# Fitting a nanobody to a helical surface of mixed chemistry

How can a binder cover nonpolar side chains while also satisfying the charged groups beside them? This site, on a tetratricopeptide repeat protein from Actinomyces israelii, mixes aliphatic, aromatic and acidic residues on a mostly helical surface. Burying nonpolar atoms is generally favorable, but taking water from a carboxylate is costly unless a new partner replaces it. The structures and binding effects here are model predictions, and experiments might show something different.

Target sequence: MFNSSHTKMAGCHVNAGWALGVLGRFEEALTEYREALDIYRKLPNVDQDRGDCLLRVGSVLYRDGRFEGARESYCKALEVYRRLKGAEGRQVVCLVNIGTVQVMLDRYAEALASWGEALEVYRRVGDGQEDQGDCLEEGMRELRDAMRSHEEDAR

Starting nanobody: QVQLVESGGGLVQAGGSLTLSCVASGRSIRIFIMGWFRQAPGKEREFVAAISGFSGRTNYADSVKGRFTISRDDAKNTVYLQMNSLKPEETAVYYCAAIVSLGRTRNANGYDYWGQGTQVTVSS

The predicted pose of the binder on its target:
């Protein structure tokens, strides 16, 4: 049975995780996010919250330089969002982040594929927030330039 | 880990010039969008300029266009901010920041790596 007290408790853990992440206290941030995820696992109808938390975990791991872990968490978030109606904007965020991690892992072909899928999803729905849209369009231009540059370097 | 260290701040008279440097370590700056932000006392951190690592494309806040130039030297892993015709209201701590491409170039919340900042004081 859904319980608003448990949802508020998970929200407190998420807020603490975010604050700790801002302070650069990454392992403490991850502990808080894991607590939130444990709560969400026991609740119905919180898949978007769970996906959002996995996305935040990925971001903390990325900032801590734990790139394989970040990629895995972003992939889990993406799986959640793909099953949710109306979550295409969140899918784009995940795919951009996955590609970014793949660049950091020197996996450029995989990064180009992830960013290519992000572009295709964006074109299909194209209705994000103005700030998000501007950043995405600028990033997509950089992606195309990066794809051309890396193709020239590839054997 | 990626680390960013700013230098070149100081006291300058209005109308003067100053060049800030940001030296990166841990990774080549070629994979990053590199940005400069500034924060005046009691105000929020604001965007100044950014340069992409792959294309070299630049982006400037309207308030600094024509007076500031962002550039990079990949061999030294360093990004520069040349500031000309400085105004007293540009007194602030200037921060270097970095994000892998496809980032939010103008939004501070989108950048993952930050320097400690360098103080710029413009006297009237």
């Amino acid at each position: 049975m859904f319980n608003s007290s448990h949802t508020k408790m998970a929200g407190c853990h998420v807020n603490a995780g975010w604050a700790l992440g801002v302070l650069g206290r990454f392992e403490e941030a991850l502990t808080e996010y894991r607590e939130a995820l444990d709560i969400y696992r026991k609740l119905p109808n919180v898949d978007q919250d769970r996906g959002d938390c996995l996305l935040r975990v990925g971001s903390v791991l990325y900032r801590d330089g734990r790139f394989e872990g970040a990629r895995e968490s972003y992939c889990k978030a993406l799986e959640v969002y793909r099953r949710l109606k109306g979550a295409e904007g969140r899918q784009v965020v995940c795919l951009v982040n996955i590609g970014t991690v793949q660049v950091m892992l020197d996996r450029y072909a995989e990064a180009l594929a992830s960013w290519g899928e992000a572009l295709e999803v964006y074109r299909r729905v194209g209705d994000g927030q103005e700030d998000q849209g501007d950043c995405l369009e600028e990033g997509m231009r950089e992606l195309r330039d990066a794809m051309r540059s890396h193709e020239e370097d590839a054997r | 880990q990626v680390q960013l260290v700013e230098s070149g701040g100081g006291l300058v008279q209005a109308g003067g010039s100053l060049t800030l440097s940001c030296v990166a370590s841990g990774r080549s700056i070629r994979i990053f969008i590199m940005g400069w932000f500034r924060q005046a006392p009691g105000k929020e951190r604001e965007f100044v300029a950014a340069i992409s690592g792959f294309s070299g494309r630049t982006n400037y806040a309207d308030s600094v266009k024509g007076r500031f130039t962002i550039s990079r030297d990949d061999a030294k892993n360093t990004v520069y901010l040349q500031m000309n015709s400085l105004k007293p209201e540009e007194t602030a701590v200037y921060y270097c920041a970095a994000i892998v491409s496809l980032g939010r170039t103008r939004n501070a919340n989108g950048y993952d790596y930050w320097g400690q900042g360098t103080q710029v004081t413009v006297s009237s």

Residues are numbered sequentially along each chain, without an antibody numbering scheme. Each round is compared with the working design, the best so far.

## Round 1: leucine in place of Arg27

With leucine in place of Arg27 in the binder's CDR1 loop, predicted binding is much weaker, so arginine stays. Arginine lies against the target's Met104, hydrogen-bonds to its backbone and forms a salt bridge with Asp106. Leucine can make neither polar interaction, a plausible cause, though the variant cannot be placed reliably.

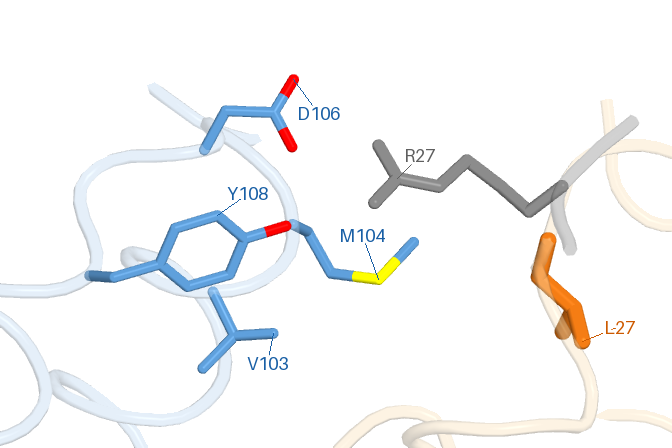
Leucine (new, orange) in place of Arg27 (old, gray), overlaid on the earlier pose with target Val103, Met104, Asp106 and Tyr108 (blue). Here and below, any dashes link polar atoms that lie close in one sampled model; the description keeps to bonds found in a majority of the models.

## Round 2: phenylalanine in place of Ile31

Phenylalanine in place of Ile31 in CDR1 makes predicted binding stronger and enters the working design. Isoleucine touches the target's Met104, whereas the ring reaches Val103, Tyr108, Leu112 and Trp115. Binder Arg27 also gains hydrogen bonds to the target's Tyr108 and Val103 backbone. These gains apparently outweigh some lost CDR3 packing.

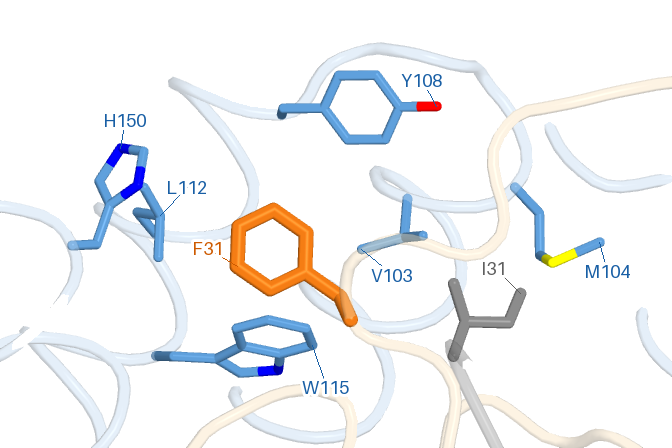
Phenylalanine in place of Ile31, with target Val103, Met104, Tyr108, Leu112 and Trp115.

## Round 3: lysine in place of Arg27

Lysine in place of Arg27 gives much stronger predicted binding and is kept. It preserves arginine's interactions with the target, including the Asp106 salt bridge, and adds packing against Val103. The pose shifts, bringing binder Arg30 to target Ala146, His150 and Asp153, while binder Arg57 loses its salt bridge to target Glu142. The shorter cation may allow a better overall fit.

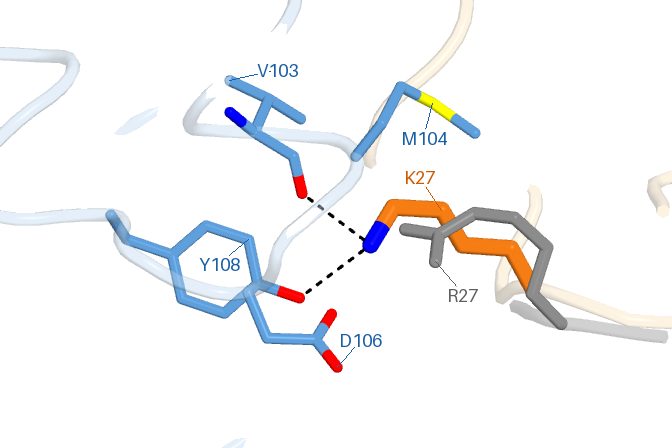
Lysine in place of Arg27, with the earlier binder overlaid on the new pose beside target Val103, Met104, Asp106 and Tyr108.

## Round 4: isoleucine in place of Phe31, proline in place of Val100

When isoleucine returns in place of Phe31 and proline goes in place of Val100 in CDR3, predicted binding is much weaker. Neither is kept. In the shifted pose, Phe31 spans the target's Val103, Tyr108, Leu143, Ala146 and His150; isoleucine retains only Val103. Proline keeps valine's contacts with target Thr100 and Met104 but loses Val103 and Trp115. Both substitutions reduce packing, and their effects cannot be separated.

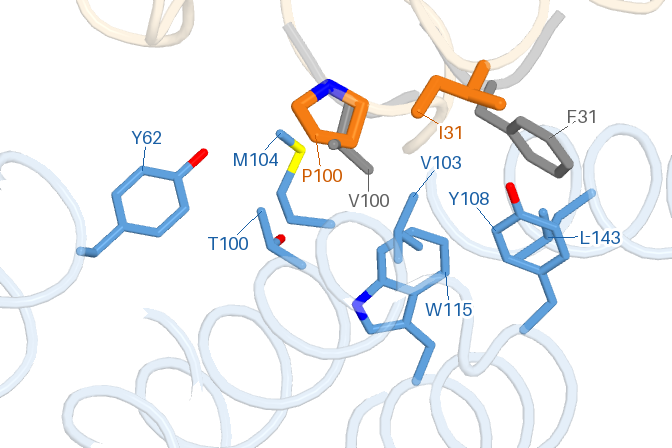
Isoleucine in place of Phe31 and proline in place of Val100, with target Thr100, Val103, Met104, Tyr108 and Trp115.

## Round 5: asparagine in place of Gly53

Asparagine in place of Gly53 in CDR2 leaves predicted binding much weaker, and glycine remains. Glycine only grazes the target's Glu142. Asparagine presses against it, while binder Lys27 loses its hold on target Val103 and Met104. Added bulk here may disturb the fit elsewhere.

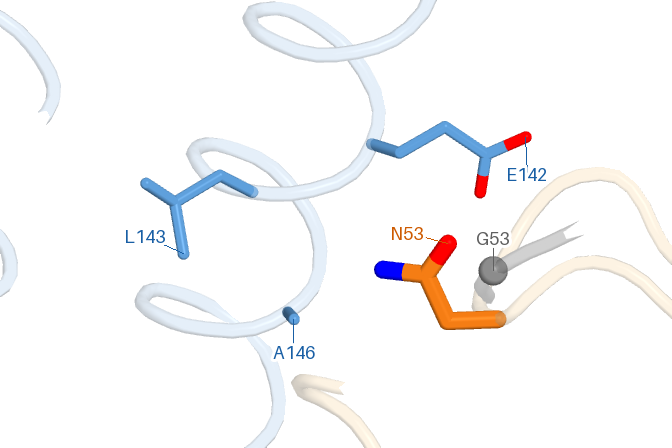
Asparagine in place of Gly53, with target Glu142, Leu143 and Ala146.

## Round 6: tyrosine in place of Phe54

With tyrosine in place of Phe54 in CDR2, predicted binding is about the same, so phenylalanine stays. Either ring rests on the target's Asp145, Ala146 and Ser149, and the binder backbone still hydrogen-bonds to target Glu142. The extra hydroxyl appears to add little.

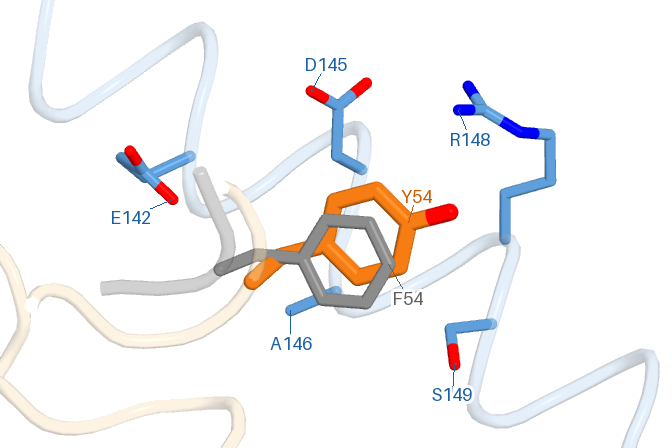
Tyrosine in place of Phe54, with target Glu142, Asp145, Ala146 and Ser149.

## Round 7: leucine in place of Phe31

Putting leucine in place of Phe31 makes predicted binding much weaker, and the ring is retained. Of phenylalanine's target partners, leucine keeps only Tyr108, and binder Lys27 loses its hydrogen bonds to that residue and the Val103 backbone. As with isoleucine, nonpolar character alone seems insufficient without the ring's breadth.

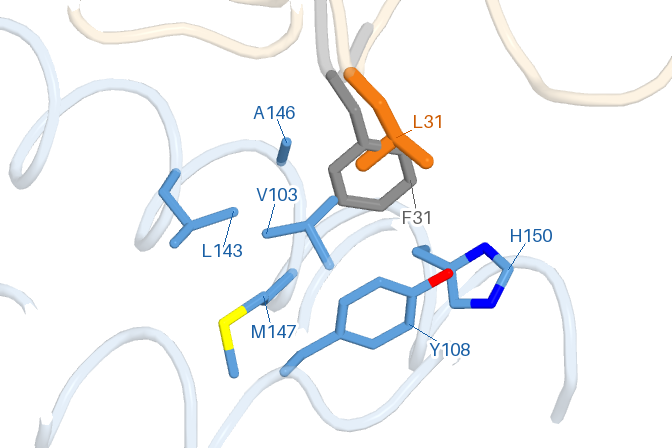
Leucine in place of Phe31, with target Val103, Tyr108, Leu143, Ala146 and His150.

## Round 8: isoleucine in place of Leu102

Isoleucine in place of Leu102 in CDR3 leaves predicted binding essentially unchanged and is not adopted. It keeps contact with the target's Trp115 and Leu136 but gives up Val96 and Cys135. A new hydrogen bond from binder Arg30 to target Ser149 may compensate.

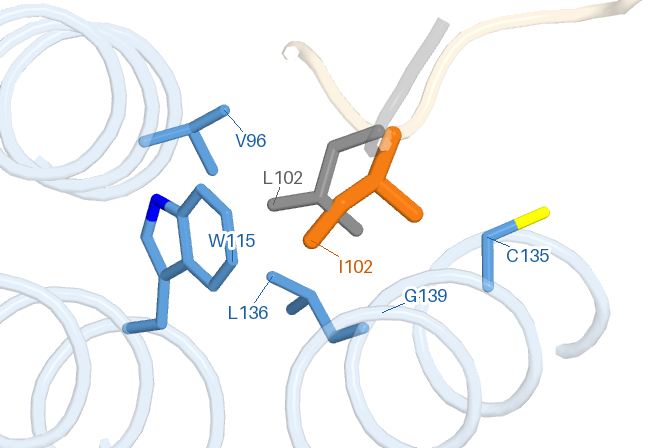
Isoleucine in place of Leu102, with target Val96, Trp115, Cys135 and Leu136.

## Round 9: lysine in place of Arg104

With lysine in place of the binder's Arg104 in CDR3, predicted binding hardly moves, and arginine stays. Neither side chain makes lasting contact with the target, which probably explains the indifference.

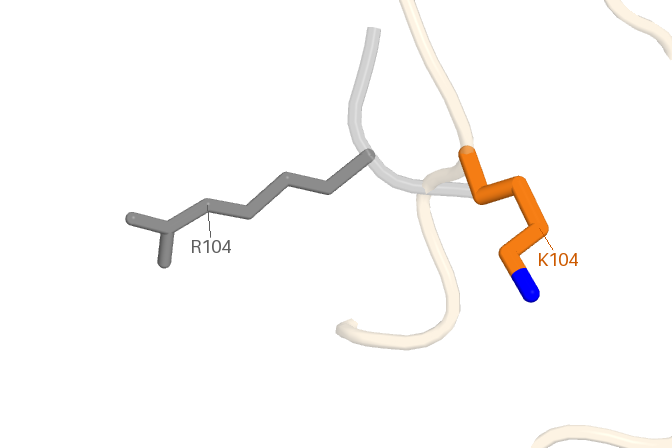
Lysine in place of Arg104, with the earlier binder overlaid on the new pose and no target residue close enough to draw.

## Round 10: isoleucine in place of both Ser101 and Leu102

Isoleucine in place of both Ser101 and Leu102 yields similar predicted binding, so the pair is set aside. Serine only brushes the target's Gly139, whereas Ile101 meets target Glu142 and Leu143. That gain may be offset: Ile102 again misses target Val96 and Cys135, and binder Phe54 loses its backbone hydrogen bond.

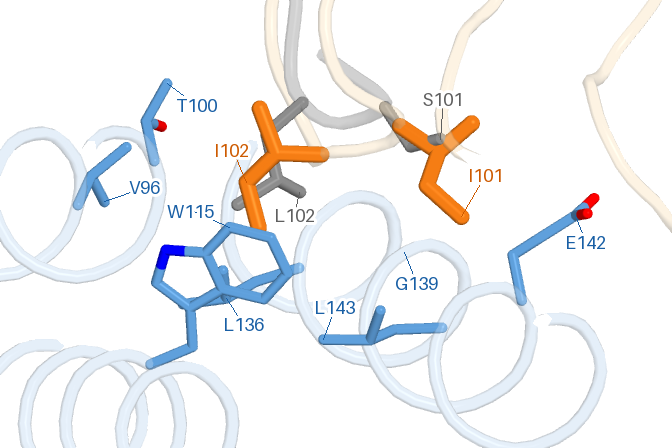
Isoleucine in place of Ser101 and Leu102, with target Val96, Trp115, Leu136, Glu142 and Leu143.

## Round 11: alanine in place of Ser101

Alanine in place of Ser101 makes no clear difference to predicted binding, and serine remains. Alanine merely skims the target's Trp115, Gly139 and Glu142, so neither small side chain appears to contribute much.

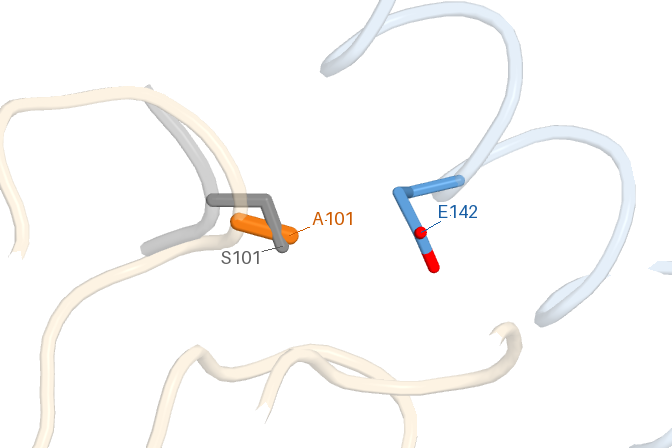
Alanine in place of Ser101, with target Glu142.

## Round 12: asparagine in place of Arg30

With asparagine in place of Arg30 in CDR1, predicted binding is weaker, so arginine is kept. Arginine lies along the target's Ala146 and His150, hydrogen-bonds to the histidine and pairs with Asp153. Asparagine scarcely reaches target Ala146 and Ser149, suggesting that length and charge are useful here.

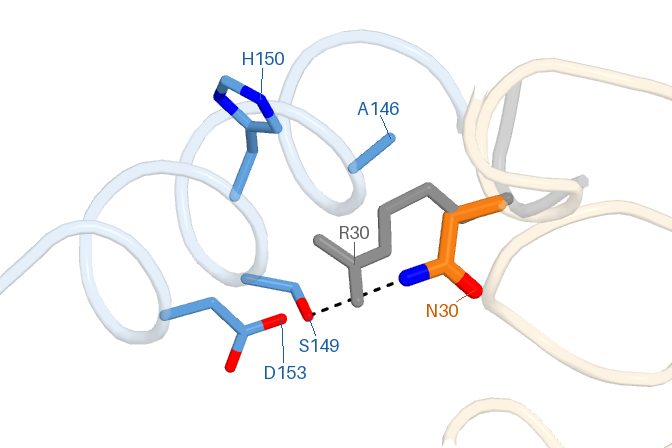
Asparagine in place of Arg30, with target Ala146, Ser149, His150 and Asp153.

## Round 13: leucine in place of Arg57

Leucine in place of Arg57 in CDR2 gives weaker predicted binding and is dropped. Arginine forms a salt bridge with the target's Glu138 while sitting near its like-charged Arg141. Leucine removes both interactions, and the attraction seems to matter more than the repulsion.

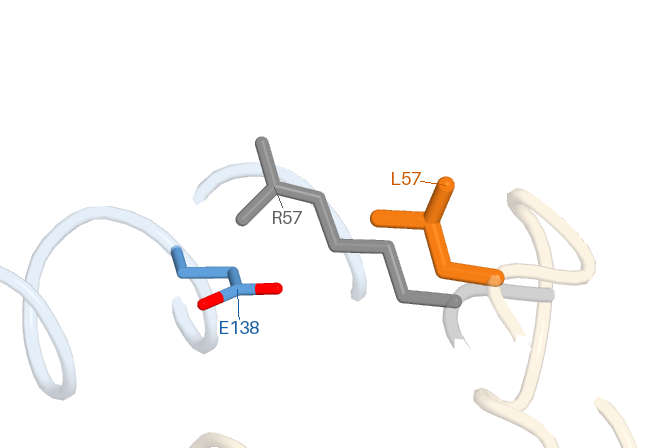
Leucine in place of Arg57, with target Glu138.

## Round 14: isoleucine in place of Ser101, tryptophan in place of Tyr113

With isoleucine in place of Ser101 and tryptophan in place of Tyr113, both in CDR3, predicted binding is stronger. Both join the working design. Isoleucine again meets the target's Glu142 and Leu143, and tryptophan settles against target Tyr62 and Met104, which tyrosine now only grazes. Binder Phe31 also gains target Met147, and binder Arg30 hydrogen-bonds to target Ser149. Round 10 hints that Ile101 is insufficient by itself, but neither substitution is tested alone, so the credit belongs to the pair.

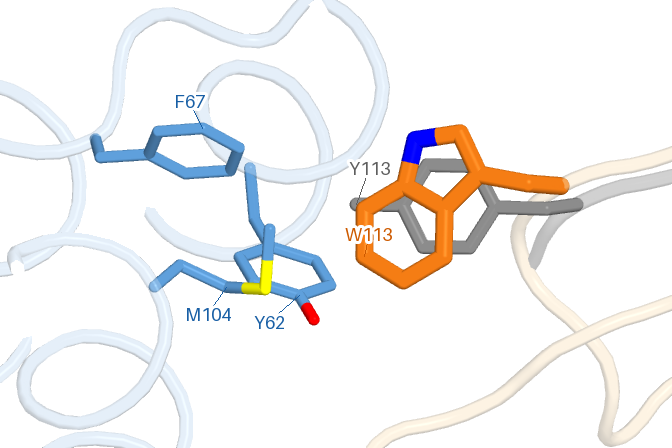
Tryptophan in place of Tyr113, with target Tyr62, Phe67 and Met104.

## Round 15: tyrosine in place of Lys27, arginine in place of Phe32

Tyrosine in place of Lys27, together with arginine in place of Phe32, makes predicted binding much weaker. Neither is adopted. Both new CDR1 residues touch the target's Met104, but tyrosine loses lysine's links to Val103, Asp106 and Tyr108, and binder Arg30 loses target Ala146 and Ser149. This fits a preference for a cation at position 27, although placing a charge beside methionine may also hurt.

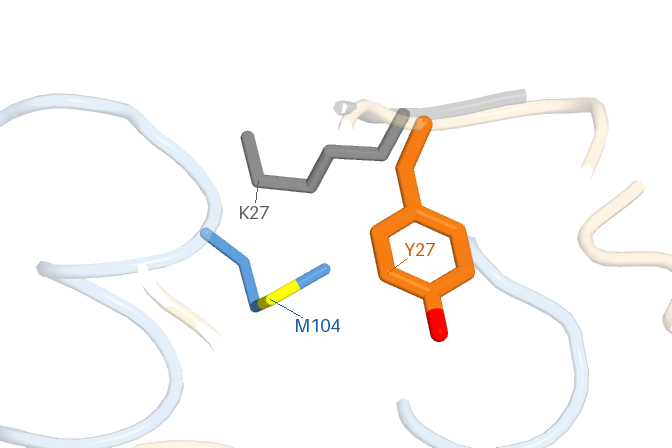
Tyrosine in place of Lys27, with the earlier binder overlaid on the new pose beside target Met104.

## The resulting design

The best design comes from round 14 and carries Lys27, Phe31, Ile101 and Trp113. Its predicted binding is much stronger than the starting nanobody's, and its interface is modelled with confidence.

Final nanobody: QVQLVESGGGLVQAGGSLTLSCVASGKSIRFFIMGWFRQAPGKEREFVAAISGFSGRTNYADSVKGRFTISRDDAKNTVYLQMNSLKPEETAVYYCAAIVILGRTRNANGYDWWGQGTQVTVSS

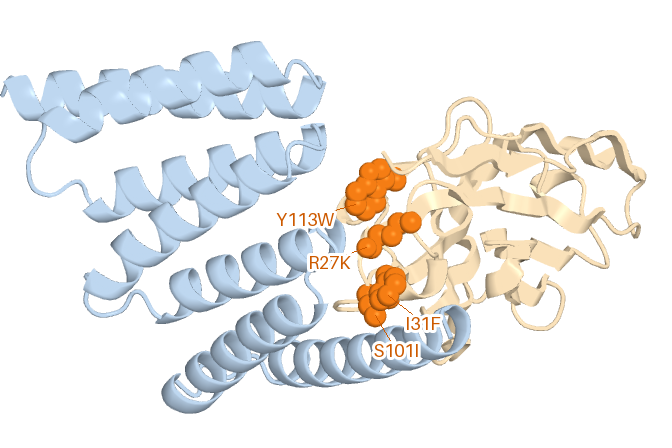
The final complex, with the target pale blue, the binder pale orange and side chains that differ from the start as orange spheres.

## What this target wants from a binder

The predictions favor broad nonpolar packing supported by well-placed cations. Binder position 31 does best with phenylalanine, spanning the target's Tyr108 and its helix from Leu143 to His150. Position 27 prefers lysine facing target Asp106, while arginines at 30 and 57 pair with target Asp153 and Glu138, respectively.

In CDR3, the favored arrangement has Val100 and Leu102 on the nonpolar surface around target Trp115, with binder Ile101 and Trp113 together extending the contact. The binder tolerates isoleucine at 102, tyrosine at 54 and lysine at 104.

The predictions argue against leucine or isoleucine at 31, the uncharged replacements tried at 27, 30 and 57, and asparagine's added bulk at Gly53. Proline at 100 and arginine at 32 remain suspect, though neither is tested alone.